# A minibinder interface on a viral tail protein

The starting design is a 70-residue minibinder that lays two helices against the strands of a tail protein from a viral metagenome. Its second strand pairs with a target strand through backbone hydrogen bonds, and its N-terminal loop lies against the two ends of the target chain.

Target sequence: MRNQIALELNTLGGDPTIYVPVNHPCRLVEVTTAIITAVTTNTTTLTFSDGTTTIGTVEIAVGAVGTIDNFVWAANVELNKTTPLKIVSSGTPGAGAVIMMLEFSEGHVA

Starting binder sequence: MHFAESEESYRKRKEVFRRLVEKLQKRPLSQEEIKEAMIELAEEVGLKAKDTYLGPSPESGMLFEFSDIN

Backbone model:
């Protein structure tokens, strides 16, 4: 069974770092992105991790509003209250914003 | 702890995102319009969307969490 949340990043040009807290064990399995403000100049790369181990990367190319991308990963990294999801944006696009659907599986392996 | 969602709730959340993308493919939406659209689209499929700013302003980003209205 999967849970989904949506995450909006409104200022990709600032190369933000975002922490998404989790309140029980889970694994990030899939990300779908949609551009909400056109990405200009440079591709934005979003690196998803637990702070130490990379889960996967998302690339949001220079593109128009409504452009969709989808990324699926092996879900090898467990997140929990002490290891929140870390998202690092890089690439310094001139402008851009994205909304993402983040899909998590339950991490009840413990 | 809100992760144990039904298969129906999973499908509804995907439908919300799909409908939002349809709107975006017709025209750009402002940050306020996206917030309003997420809330309205969730209600249309029988969900409640909670929005939380990721920082001191909406420019920092926004998190949307879904729950069943029932």
């Amino acid at each position: 069974m999967r849970n989904q949340i949506a995450l909006e990043l409104n200022t990709l040009g600032g190369d933000p770092t975002i922490y998404v807290p989790v309140n029980h064990p889970c694994r990030l399995v899939e990300v779908t992105t949609a551009i909400i403000t056109a990405v200009t100049t440079n591709t934005t790369t979003l690196t998803f991790s637990d702070g130490t181990t990379t889960i996967g990367t998302v690339e949001i190319a220079v593109g128009a509003v409504g452009t969709i991308d989808n990324f699926v990963w092996a879900a090898n990294v467990e997140l929990n209250k002490t290891t929140p999801l870390k998202i690092v944006s890089s690439g310094t696009p001139g402008a851009g914003a994205v909304i993402m659907m983040l899909e998590f599986s339950e991490g009840h392996v413990a | 702890m809100h992760f144990a969602e039904s298969e129906e709730s999973y499908r509804k959340r995907k439908e919300v995102f799909r409908r939002l993308v349809e709107k975006l493919q017709k025209r750009p939406l402002s940050q306020e319009e996206i917030k309003e659209a997420m809330i309205e689209l969730a209600e249309e499929v029988g969900l409640k969307a909670k929005d939380t700013y990721l920082g001191p302003s909406p420019e920092s980003g926004m998190l949307f969490e879904f729950s069943d209205i029932n």

All structures and binding effects described here come from computation, and none has been measured. Each round changes the binder, starting from the best design so far.

## The first helix, the paired strand and its loop

Round 1 changes K to H at position 14 in the first helix, where lysine forms a salt bridge with target E103. The prediction is essentially unchanged, and the starting design stays. H14 hydrogen-bonds to the same glutamate, so one polar contact probably substitutes for the other.

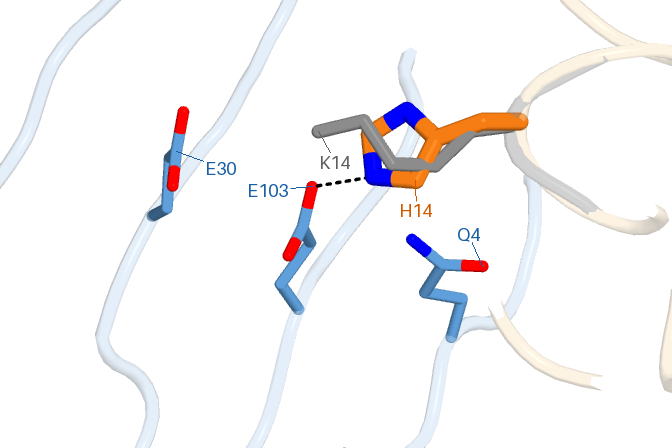
K to H at position 14 near target Q4, E30 and E103, with the old side chain gray, the new one orange and target residues blue. Here and below, any dashes link polar atoms that lie close in one sampled model; some don't hold up in repeat predictions, and the text doesn't count them.

Round 2 changes F to I at position 64, a strand residue that rests against target A6 and pairs with its backbone. The variant ranks level with the start and is not kept. I64 preserves both interactions, while some contacts shift elsewhere. Backbone pairing needs no aromatic ring, which may explain the tolerance.

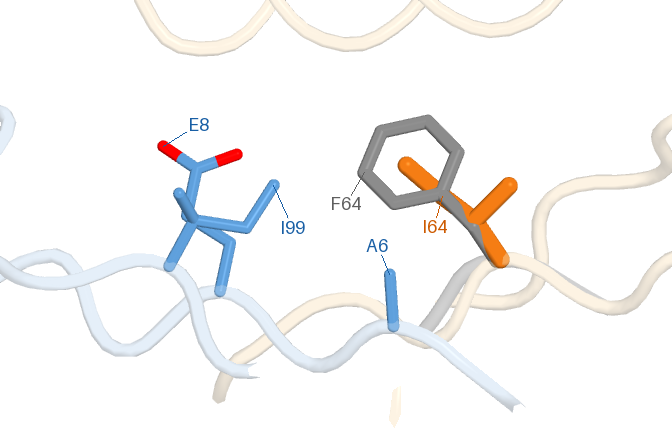
F to I at position 64, with target A6, E8 and I99.

Round 3 combines G to R at position 61 with F to I at position 64. The loop glycine only grazes target E8 and N10, and F64 pairs with target A6. The result is a large predicted loss. R61 makes little contact, I64 keeps only its backbone bond, and the binder loses contacts with target N10, V65 and G66. Since I64 alone is neutral, suspicion falls on R61 or the combination; the loop may need glycine's flexibility.

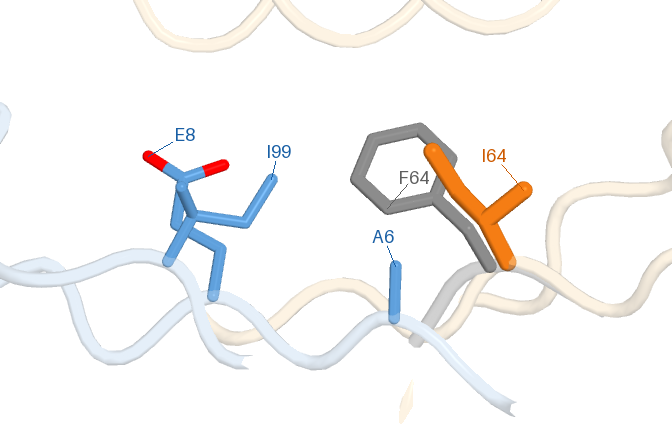
F to I at position 64 in the round 3 variant, with target A6, E8 and I99.

Round 4 changes L to M at position 54, a loop residue lying against target L7 and I18. The ranking hardly moves, so leucine stays. M54 touches target L7 and V20, while binder M38 and F66 lose contacts. Either flexible hydrophobic side chain appears to suit this nonpolar patch.

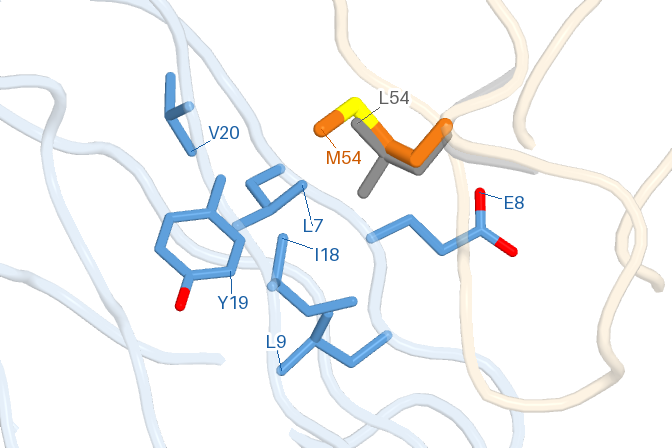
L to M at position 54, with target L7, I18, V20 and their neighbours.

## The N-terminal end

Round 5 changes F to D at position 3, whose ring nestles among target N3, H24, C26, F104 and E106. This comes out behind in the prediction. D3 finds no lasting partner, and binder R13 and Q25 lose their hydrogen bonds to the target. A short, charged side chain probably cannot replace the ring's broad packing, and target E106 may repel it.

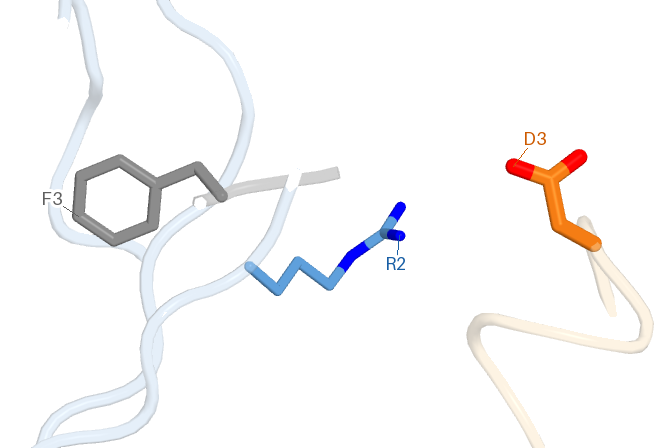
F to D at position 3 near target R2, with the old binder laid onto the new pose.

Round 6 makes two changes, E to R at position 5 and Y to R at position 10. Loop residue E5 brushes target M1, while Y10, in the first helix, leans on target R2 and Q4. The pair ranks far lower than the start. Neither arginine holds a consistent contact. Lost aromatic packing and repulsion from target R2 are plausible causes, but the two changes cannot be separated.

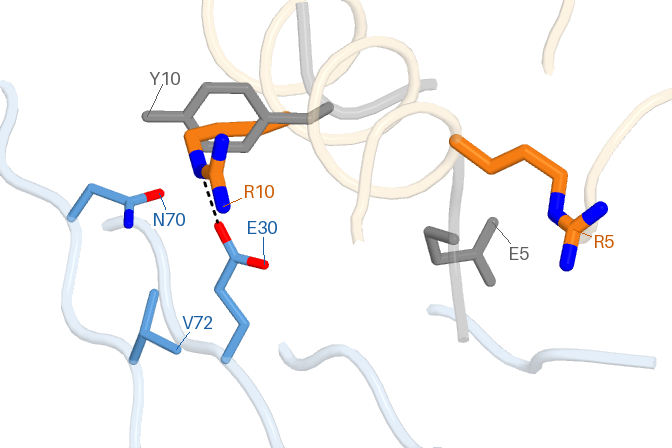
Y to R at position 10 and E to R at position 5, with target E30, N70 and V72 and the old binder laid onto the new pose.

## The second helix and nearby contacts

Round 7 changes I to Y at position 34, where the second helix meets target I36. The predicted loss is large. The variant cannot be placed reliably on the target, so its contacts are unknown. Tyrosine may be too bulky for a spot that accommodates isoleucine.

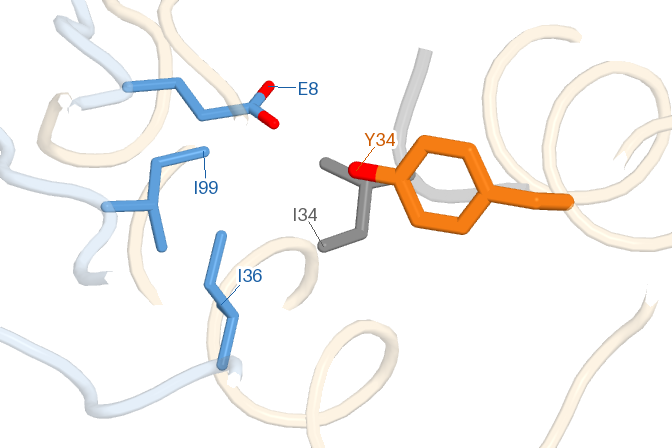
I to Y at position 34 near target E8, I36 and I99, with the variant laid onto the earlier design's pose.

Round 8 changes Q to R at position 31, a second-helix residue resting on target N10. It comes out ahead in the prediction and becomes the best design so far. R31 still touches target N10 and adds packing and a salt bridge with target E8. Arginine's reach and positive charge likely account for the gain, even though binder L54 loses its packing and binder E59 trades a hydrogen bond for simple contact with target T11.

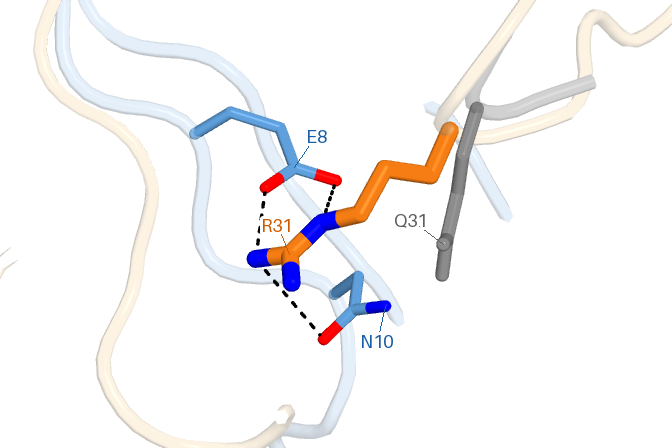
Q to R at position 31, with target E8 and N10.

Round 9 pairs I to A at position 34 with L to F at position 63. I34 touches target I36, and strand residue L63 sits against target I5, L7 and V20. The variant ranks far lower than the best design so far. A34 no longer engages the target, F63 reaches only target L7, and binder Q25 lets go of target G66. Alanine may be too small and phenylalanine the wrong shape, though neither is tested alone.

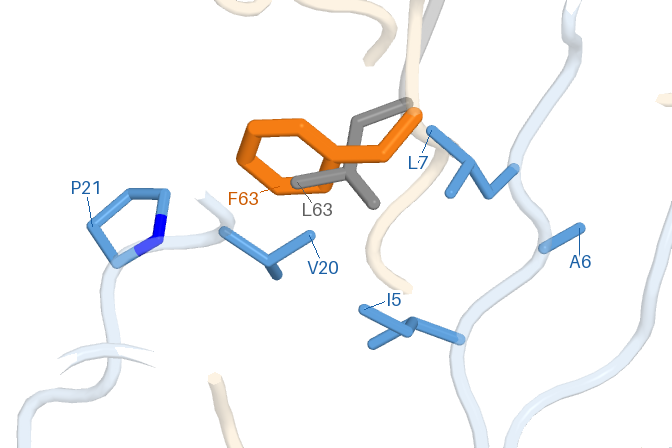
L to F at position 63, with target I5, A6, L7, V20 and P21.

Round 10 changes Q to R at position 25 in the first helix, where glutamine lies against target G66 and hydrogen-bonds to its backbone. The prediction shows no clear difference, and the change is not adopted in this round. R25 keeps the hydrogen bond without the packing. Both side chains can donate to a backbone carbonyl, which may be why that bond survives.

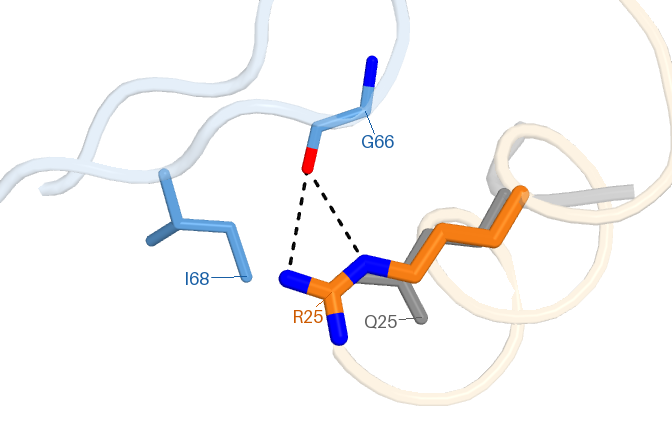
Q to R at position 25, with target G66 and I68.

Round 11 changes R to S at position 31 and L to S at position 63. R31 has the salt bridge to target E8 and touches target N10; L63 covers target I5, L7 and V20. The outcome is a predicted loss. S31 hydrogen-bonds to target E8, and S63 only skims the target strand. Losing the charge pair, the hydrophobic cover or both could be responsible.

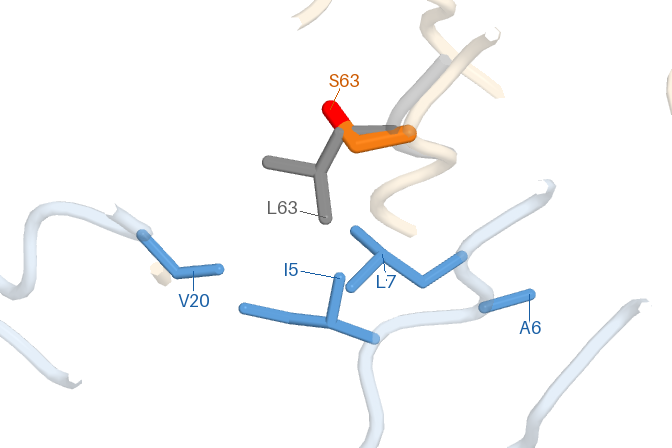
L to S at position 63, with target I5, A6, L7 and V20.

## The loop before the strand and the face of the first helix

Round 12 changes E to K at position 59 and S to G at position 60. In this loop, E59 rests on target T11 and S60 lightly brushes target I18. The variant ranks alongside the best design so far and is set aside. K59 touches target T11 and P16, while G60 makes only glancing contacts. The tolerated charge reversal suggests that the loop does not depend on a negative charge here.

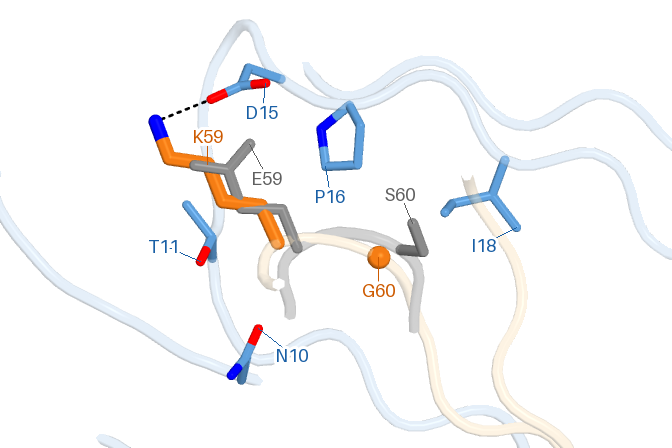
E to K at position 59 and S to G at position 60, with target N10, T11, D15, P16 and I18.

Round 13 changes V to W at position 21, where the first helix contacts target I68. The design comes out behind in the prediction. W21 spreads across target T32, A34, I68 and I99, but binder F17 loses its contacts with target T32, I99 and M100. The large ring seems to crowd its neighbour a helical turn away, taking over surface that was already covered.

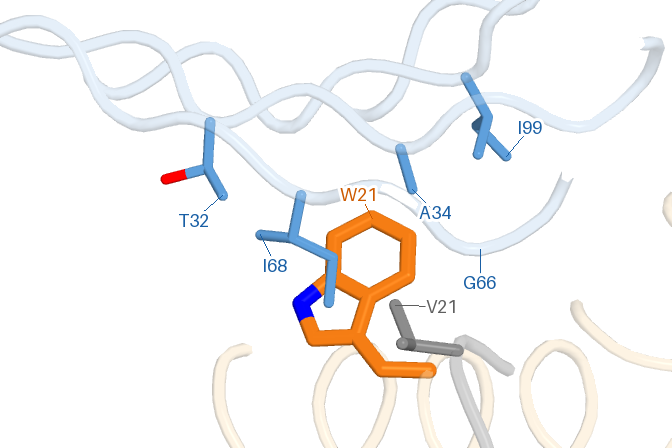
V to W at position 21, with target T32, A34, G66, I68 and I99.

Round 14 changes F to W at position 17, whose ring lies over target T32, A34, I99, M100 and M101. There is no clear predicted gain or loss, so phenylalanine remains. W17 keeps those contacts and adds target T33, while binder L24 slips off target V65 and binder I34 off target I36. The broad patch appears to accept either ring, with losses elsewhere perhaps offsetting the extra coverage.

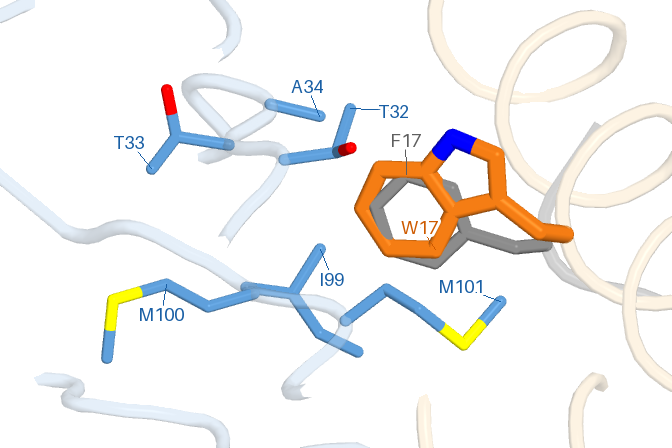
F to W at position 17, with target T32, T33, A34, I99, M100 and M101.

Round 15 changes R to Q at position 13 and E to N at position 59. R13, in the first helix, hydrogen-bonds to target N3 and leans on target Q4; E59 touches target T11. Together they give a predicted gain, and both join R31 in the best design so far. Q13 keeps the old contacts and adds a hydrogen bond to the backbone of target Q4. N59 hydrogen-bonds to target T11 and reaches target G14. Neutral amides may fit these polar sites more closely, but either change could carry the gain.

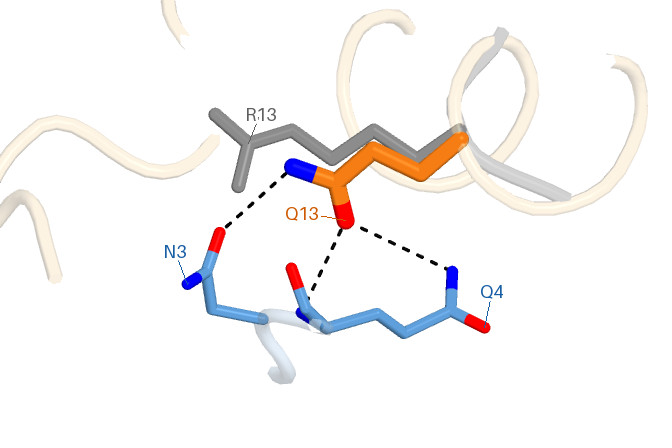
R to Q at position 13, with target N3 and Q4.

## The edges of the interface

Round 16 changes Q to R at position 25, now with Q13 and N59 in the binder. The glutamine again lies against target G66 and bonds to its backbone. This time the variant ranks higher and becomes the best design so far. R25 keeps just the hydrogen bond, exactly as in round 10, so its contacts do not explain the difference. The effect may depend on the other changes or reflect variation between predictions.

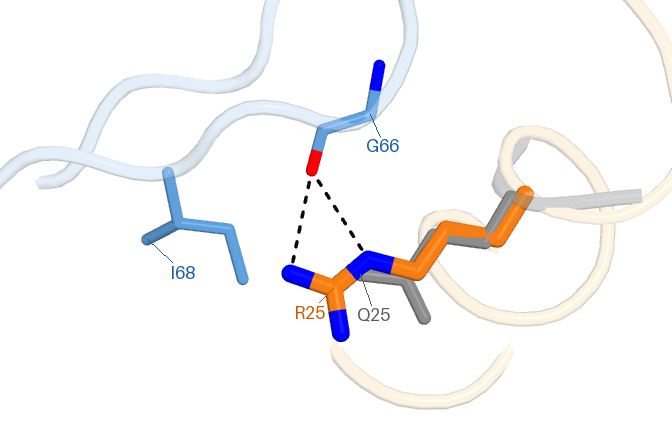
Q to R at position 25 in the round 16 variant, with target G66 and I68.

Round 17 changes H to T at position 2 and F to S at position 66. The backbone of loop residue H2 hydrogen-bonds to target N3, and strand residue F66 sits against target I5. A large predicted loss follows, and neither change is kept. No dependable binding arrangement emerges, so new contacts cannot be read. Removing the ring may loosen the paired strand, but a disturbed N-terminal loop is also possible.

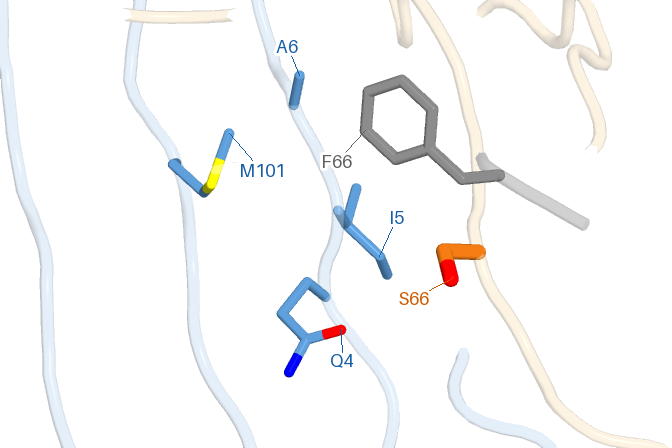
F to S at position 66, with target Q4, I5, A6 and M101.

## The whole interface

The best design overall is the one from round 16. It carries R to Q at position 13, Q to R at position 25, Q to R at position 31 and E to N at position 59. It ranks far higher than the start, and its interface is predicted with confidence.

Final binder sequence: MHFAESEESYRKQKEVFRRLVEKLRKRPLSREEIKEAMIELAEEVGLKAKDTYLGPSPNSGMLFEFSDIN

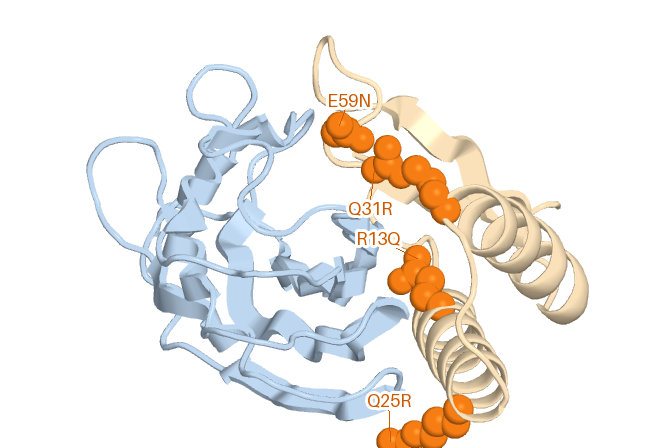
The final complex, with the target pale blue, the binder pale orange and side chains that differ from the start as orange spheres.

The predictions favor a binder that pairs a strand with the target and covers the neighbouring nonpolar surface with side chains of matching size. Binder M62 and F64 bond to the backbone of target E8 and A6, and isoleucine also serves at position 64. Binder L63 covers target I5, L7 and V20, with binder F66 also on target I5. In the helices, the favored pattern is an aromatic ring at position 17 over target T32, A34 and M101, a small hydrophobic residue at 21 against target I68, and isoleucine at 34 against target I36. Binder F3 and Y10 supply aromatic packing near the target's chain ends.

Around this core, the predictions favor specific polar partners: arginine at binder position 31 for target E8, and lysine or histidine at 14 for target E103. Amides at 13 and 59 are favored as a pair, reaching target N3, Q4 and T11. Arginine at 25 bonds to the backbone of target G66, though its predicted advantage appears only with those amides present.

The predictions argue against aspartate at binder position 3, tryptophan at 21 and tyrosine at 34. With less certainty, because the changes come in pairs, they also discourage replacing binder G61 with arginine, shrinking binder I34, swapping binder L63 for a ring or a small polar residue, and removing the rings of binder Y10 and F66.